# Reshaping a nanobody against a CENP-V/GFA domain protein

The target is a CENP-V/GFA domain-containing protein from Letharia.

Target sequence: MPPPTTITGGCLCGAIRYELNLGGPSGWPPKTHTCQCTQCRKRSGALLTAWIDTAPSRLLWSSPAVPAKTASPADLPAFAEYSASPGRHRGFCATCGSPLTWRSEGSAGELEVATGSVDGEVLGGEAGAALGRASAGHYWCGNRIEGVTDLEAGRRFEAGEGSGEVGGGGRG

Starting nanobody, numbered sequentially along the chain: QVQLQESGGGLVQAGGSLRLSCAASGNISSNSIMGWYRQAPGKEREFVAGIHGSRTKYADSVKGRFTISRDNAKNTVYLQMNSLKPEDTAVYYCAAYEPATREAYWGQGTQVTVSS

Every structure here is computed, and every statement about binding is inferred from those models, with nothing measured.

## CDR1 and CDR2 beside target T95

Round 1 tests N31->A in CDR1, and this variant is predicted to lose affinity relative to its parent, the starting design. Binder N31 has no stable contact, and the alanine only grazes target T95. Nearby, binder H52 gains packing against target A94 and a hydrogen bond to T95. However, binder I33 loses its packing on T95, and framework W106 comes away from target V66. Those losses may outweigh the gains, and the parent is kept.

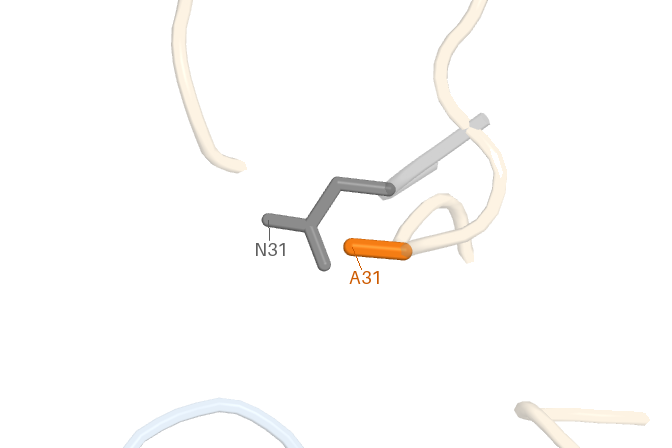
Close-up of N31->A, with no target residue near enough to draw; in the close-ups the old side chain is gray, the new one orange and target residues blue. Each close-up shows one of several predicted models, with close polar atoms joined by dashes; the description keeps to bonds found in a majority of the models.

With I33->Y, H52->L and S54->T in round 2, the binder is expected to bind far less avidly. In the parent, I33 in CDR1 and H52 in CDR2 both rest against target T95, while S54 makes no lasting contact. The variant cannot be placed reliably on the target, so there are no new contacts to read. Changing both partners of T95 may unsettle this patch, but no single mutation can be blamed.

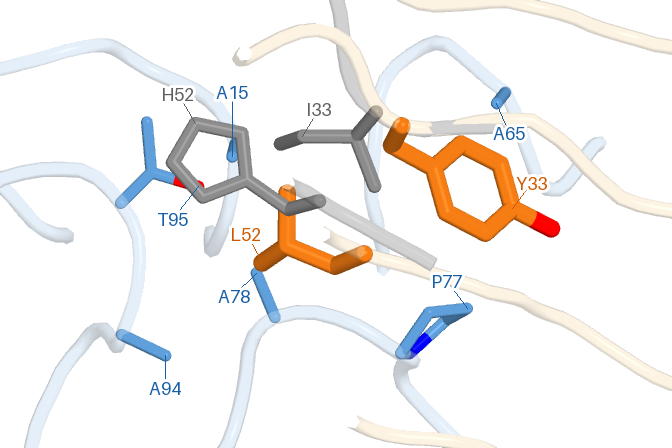
I33->Y and H52->L with target A15, A65, P77, A78, A94 and T95.

Under I33->Y, H52->L and G53->L in round 3, the predicted affinity moves sharply downward. Binder G53 has no regular partner on the target, but glycine permits backbone turns that leucine may not, so the shape of CDR2 could suffer. Again no dependable complex emerges. Rounds 2 and 3 share the mutations at 33 and 52, which suggests the pair is poorly tolerated in this parent. Neither variant is kept.

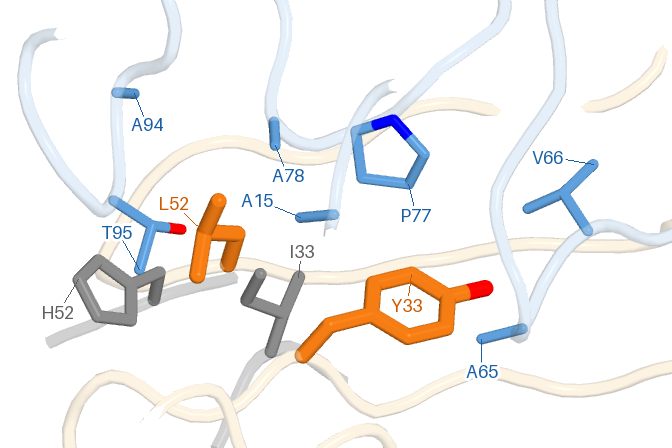
I33->Y and H52->L with target A15, A65, V66, P77, A78, A94 and T95.

## CDR3, CDR2 and the target backbone

Round 4 combines Y97->L, R102->K and A104->G in CDR3, and the variant is predicted to lose much of its affinity. In the parent, Y97 hydrogen-bonds to the backbone of target C13 and lies against G14, A15 and P64. Binder R102 bonds to the backbone of target L12, and binder A104 touches target P64 and A65. Leucine has no hydroxyl, lysine offers fewer hydrogen-bonding options than arginine, and glycine has no methyl group. Any of these could contribute, but the variant's position is too uncertain to tell. The parent stays.

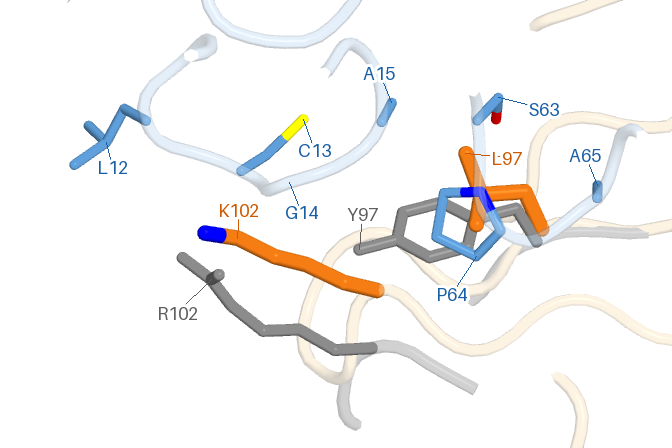
Y97->L and R102->K, overlaid on the parent's pose, with target L12 to A15 and S63 to A65.

With G50->I, R55->M and R102->V in round 5, the modelled binder attaches far less avidly. In the parent's CDR2, G50 just reaches target P77, while R55 bonds to the P77 backbone and leans on target A94. Methionine and valine cannot replace the arginines' side-chain hydrogen bonds, including the one from binder R102 to target L12, and isoleucine may crowd P77. No trustworthy binding arrangement is found, and the mutations are dropped.

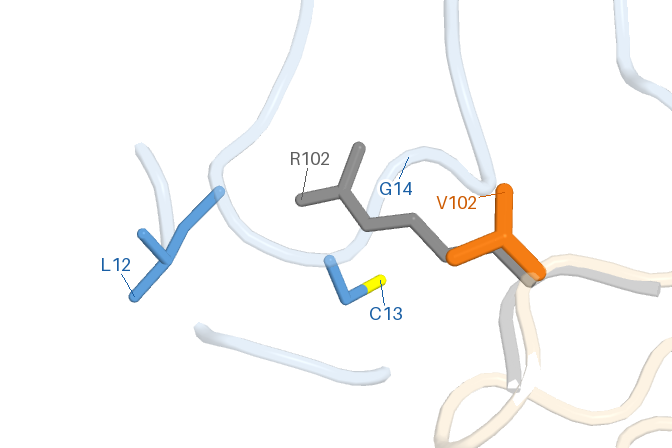
R102->V, overlaid on the parent's pose, with target L12, C13 and G14.

## Around target P77

Under N31->A, I33->Y and G50->S in round 6, the predicted affinity moves upward. Binder I33 touched target T95, whereas the larger Y33 spans target A15, P77 and A78 and hydrogen-bonds to the backbone of P64. Binder S50 now sits against P77, which glycine only brushed, and binder A31 merely grazes T95. Binder H52 adds packing on target A78 and A94 and a hydrogen bond to T95. In exchange, binder F47, R55 and W106 give up packing on target P77, A94 and V66, respectively.

An aromatic ring with a polar tip plausibly suits these small nonpolar side chains and accessible backbone groups. Because N31->A alone was unfavorable, positions 33 and 50 are the likelier source of the gain, though this round cannot separate them. All three mutations enter the new parent.

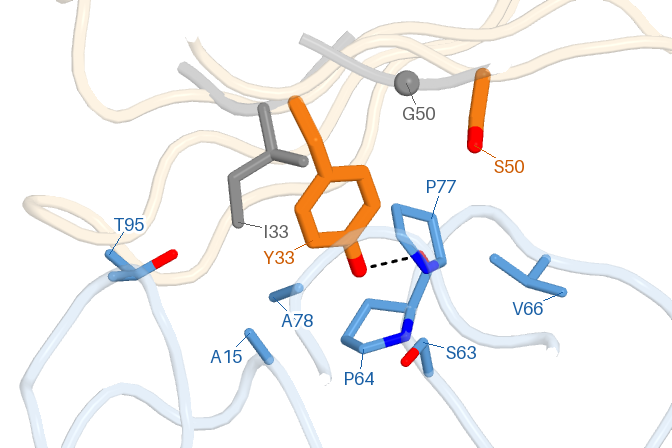
I33->Y and G50->S with target A15, S63, P64, V66, P77, A78 and T95.

Round 7 introduces S50->R, R55->Y and Y97->F, and the variant is predicted to lose affinity heavily. The small serine against target P77 becomes long and charged. Binder R55, which now only skims target P77, F79, A80 and A94, becomes aromatic, and position 97 loses the hydroxyl able to bond to target C13. With no credible complex to inspect, the causes remain entangled.

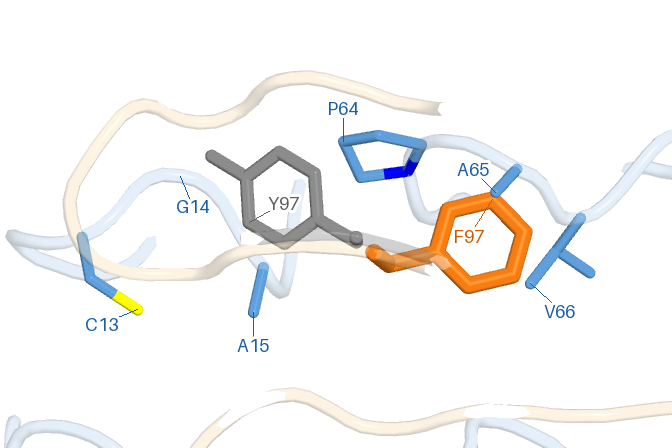
Y97->F, overlaid on the parent's pose, with target C13, G14, A15, P64, A65 and V66.

With S50->R alone in round 8, the binder is expected to bind far less avidly. Its placement on the target is again unreliable. Serine fits directly against target P77, so arginine probably brings too much bulk, along with a charge that a proline ring cannot satisfy. This mutation could by itself account for round 7, which therefore says little about positions 55 and 97.

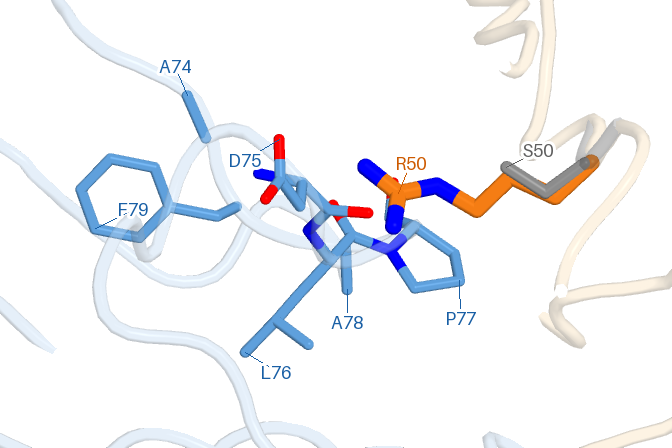
S50->R, overlaid on the parent's pose, with target A74 to F79.

Under Y33->R in round 9, the computed affinity falls steeply. The tyrosine covers target A15, P77 and A78 and bonds to the P64 backbone, while the arginine variant has no well-supported binding position. Arginine can donate hydrogen bonds, but a flexible, charged chain is probably a poor substitute for a ring on this largely nonpolar patch. The round 6 design remains the parent.

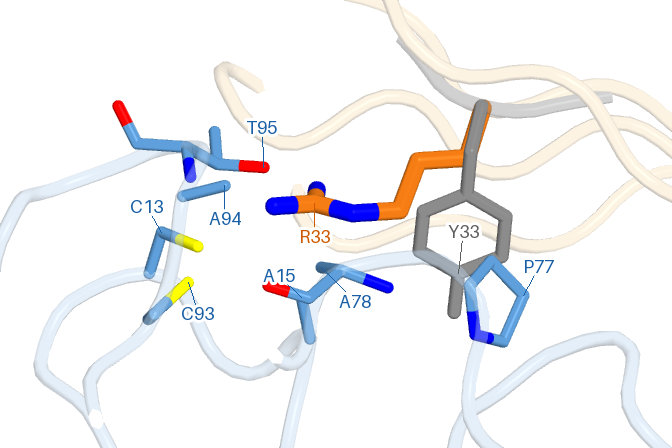
Y33->R, overlaid on the parent's pose, with target C13, A15, P77, A78 and C93 to T95.

## Within and around the binding loops

Round 10 makes M34->F in CDR1, S54->T in CDR2 and A100->T in CDR3, and the variant is predicted to gain affinity. None of these positions holds a persistent target contact before or after, so contacts do not explain the result. Phenylalanine might fill the nanobody's interior differently, and the branched threonines might restrain their loops, but these are conjectures. The three mutations are carried forward together.

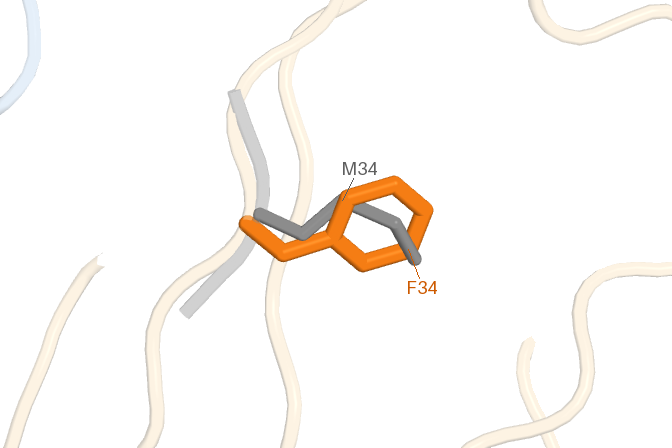
M34->F, with no target residue near enough to draw.

With S50->F, K57->A and Y97->F in round 11, the binder is predicted to bind much less avidly. In the parent, K57 in CDR2 hydrogen-bonds to the backbone of target A74, L76 and F79 and lies against P77. A lysine's charged tip suits a cluster of backbone carbonyls, and alanine cannot reach or bond to them. The variant also puts a large ring where serine meets P77 and removes the hydroxyl facing target C13. It yields no dependable complex and is set aside, with the share of each mutation unknown.

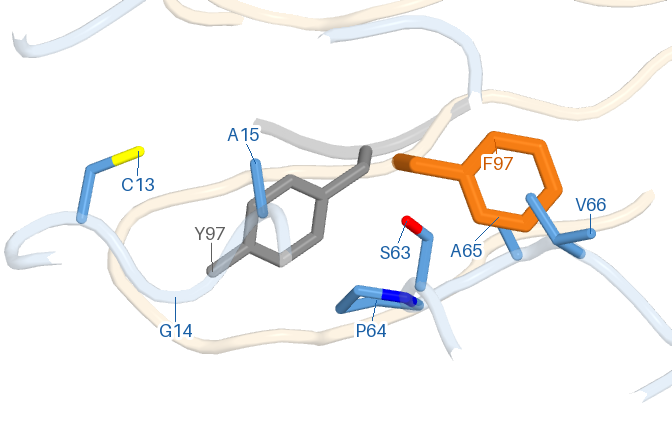
Y97->F, overlaid on the parent's pose, with target C13 to A15 and S63 to V66.

Under P99->T in round 12, the modelled affinity moves far downward. Both proline and threonine at this CDR3 position rest on target C13 and T95, and binder R102 even gains a hydrogen bond to the C13 backbone. The contacts therefore do not account for the drop. Proline restricts backbone motion and may hold CDR3 in a shape ready for binding. The parent keeps P99.

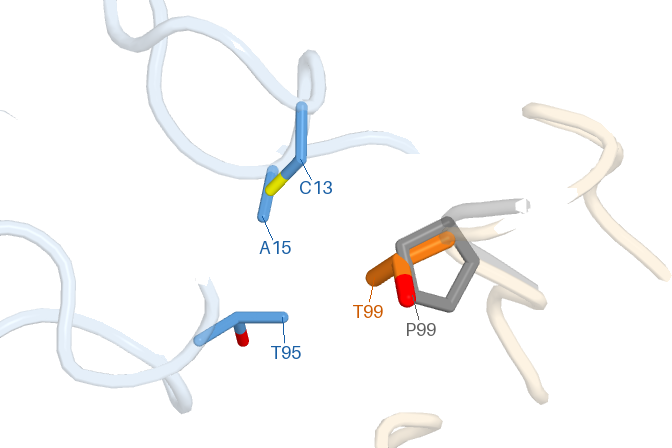
P99->T with target C13, A15 and T95.

## CDR2 against target P77 to A94

Round 13 tests R55->K, and the variant is predicted to lose affinity. In this parent, binder R55 lies against target A80, whereas lysine makes no sustained contact. Both carry a positive charge, so arginine's longer reach and flat guanidinium group are the likelier advantage. R55 is retained.

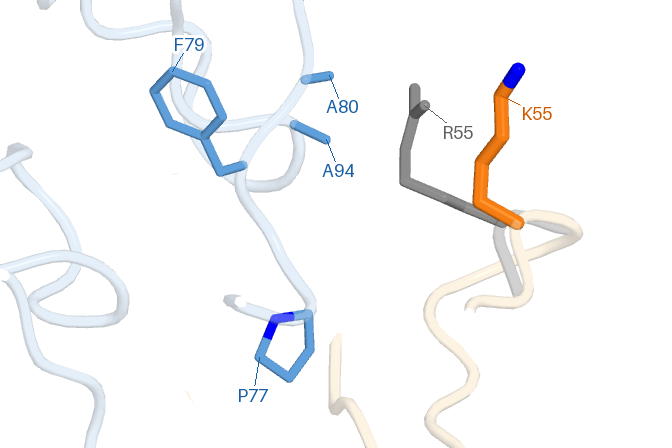
R55->K with target P77, F79, A80 and A94.

With S50->G in round 14, the binder is expected to bind less avidly. The reversion removes this position's packing on target P77, and binder Y33 loses touch with target A78. Binder H52 picks up P77 and framework Y37 bonds to the backbone of target A65, apparently without making up the loss. Taken with round 8, this suggests a narrow space in which glycine is too small and arginine too large. S50 stays.

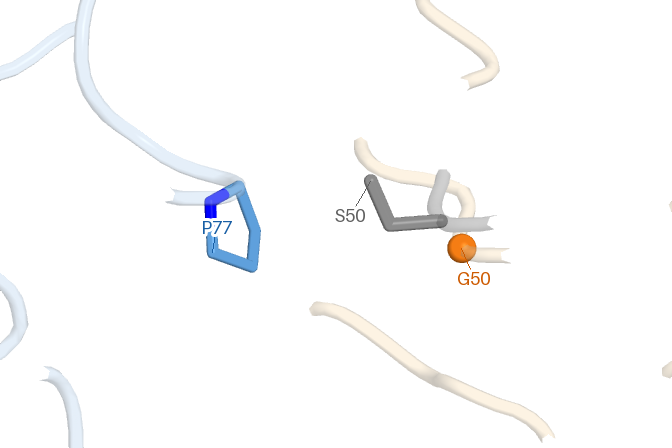
S50->G with target P77.

Under H52->L in round 15, the predicted affinity rises. Leucine keeps histidine's packing on target A78 and A94 but gives up both packing and hydrogen bonding with T95. Binder Y33 also shifts. It leaves target A15, A78 and the P64 backbone, hydrogen-bonds to S63 and the A65 backbone, and packs against A65 as well as P77. A nonpolar side chain probably suits the two alanines better, and the repositioned tyrosine may contribute too. This variant becomes the parent.

The binder now carries all three mutations that fared so poorly in round 2. Their effect seems to depend on the background, which here includes A31, F34, S50 and T100.

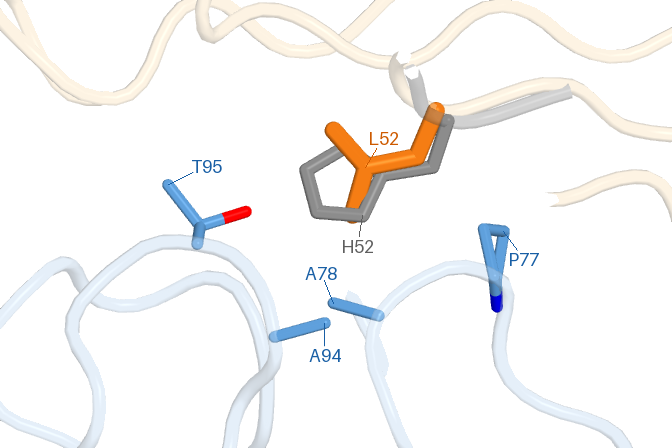
H52->L with target P77, A78, A94 and T95.

## Binder positions 33, 50 and 52 and their neighbors

Round 16 combines S50->G, L52->I and Y97->H, and the variant is predicted to lose a great deal of affinity. Glycine removes the side chain against target P77, a change already unfavorable in round 14. Isoleucine branches closer to the backbone than leucine and may fit target A78 and A94 less well. Histidine is shorter than tyrosine and may not reach the target C13 backbone. The complex is too uncertain to check these ideas, and the parent stands.

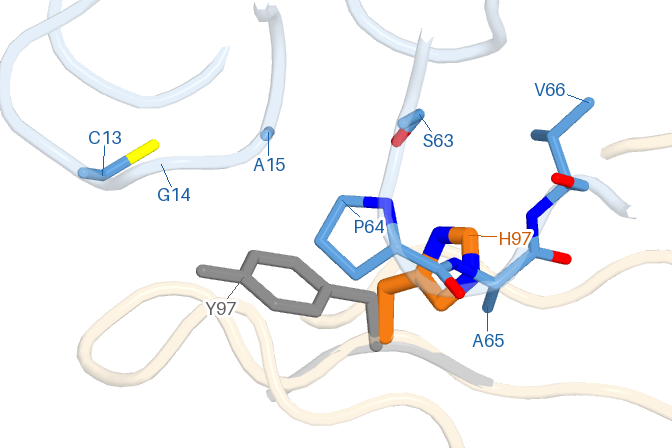
Y97->H, overlaid on the parent's pose, with target C13 to A15 and S63 to V66.

With Y33->G in round 17, the modelled binder attaches far less avidly. Glycine keeps neither the tyrosine's hydrogen bonds to target S63 and A65 nor its packing on A65 and P77. Framework W106 regains contact with target V66, evidently a poor trade. This single mutation supports Y33 as a central anchor, and the tyrosine is kept.

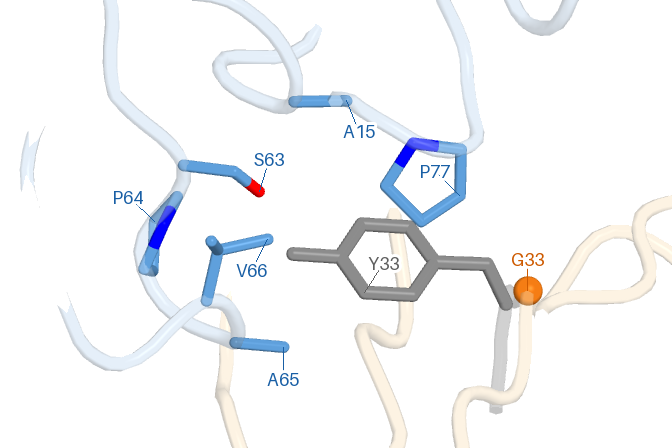
Y33->G with target A15, S63 to V66 and P77.

Under Y33->I, S50->G and L52->Y in round 18, the predicted affinity drops sharply. Isoleucine cannot make the tyrosine's side-chain bonds to target S63 and A65, glycine withdraws from P77, and a tyrosine at 52 may be too bulky beside target A78 and A94. No reliable complex results, so nothing suggests that a ring at 52 can replace the one at 33. The parent is unchanged.

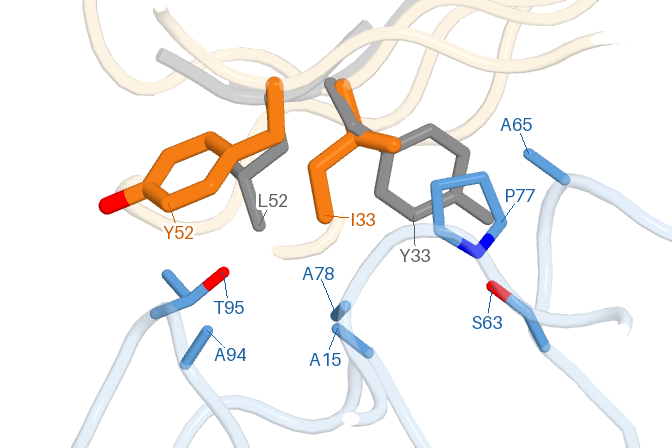
Y33->I and L52->Y with target A15, S63, A65, P77, A78, A94 and T95.

## The assembled interface

The best design overall comes from round 15 and carries N31->A, I33->Y, M34->F, G50->S, H52->L, S54->T and A100->T. It is predicted to bind far better than the starting nanobody, and its interface is modelled with confidence.

Final sequence: QVQLQESGGGLVQAGGSLRLSCAASGNISSASYFGWYRQAPGKEREFVASILGTRTKYADSVKGRFTISRDNAKNTVYLQMNSLKPEDTAVYYCAAYEPTTREAYWGQGTQVTVSS

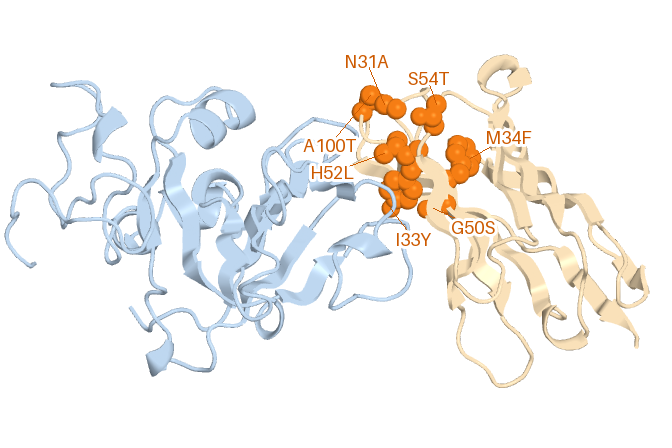
The whole final complex, with the target pale blue, the binder pale orange and side chains that differ from the start as orange spheres.

The predictions favor a binder that fits closely around the target's loop prolines and alanines while hydrogen-bonding to their surrounding backbone. Single mutations give the clearest guidance. Binder position 33 prefers tyrosine, which links target S63, A65 and P77. Position 50 prefers a small serine against P77, and position 52 a nonpolar leucine against target A78 and A94 when the supporting mutations are present. Arginine is favored over lysine at 55, where it finally rests on A94, and proline over threonine at 99, beside target C13 and T95.

Other anchors are supported by their contacts, having been changed only in combination. Binder K57 bonds to the backbone of target A74, L76 and F79, while Y97 and R102 bond to the backbone of target C13 and L12, so these positions appear to need long hydrogen-bond donors. The small binder A104 fits against target P64 and A65. Framework Y37, R45 and W106, never mutated, surround target P67.

The models argue against arginine or glycine at 33, against either a bulky side chain or glycine at 50, and against loosening CDR3 at 99. They also suggest caution about stripping several backbone-binding side chains at once.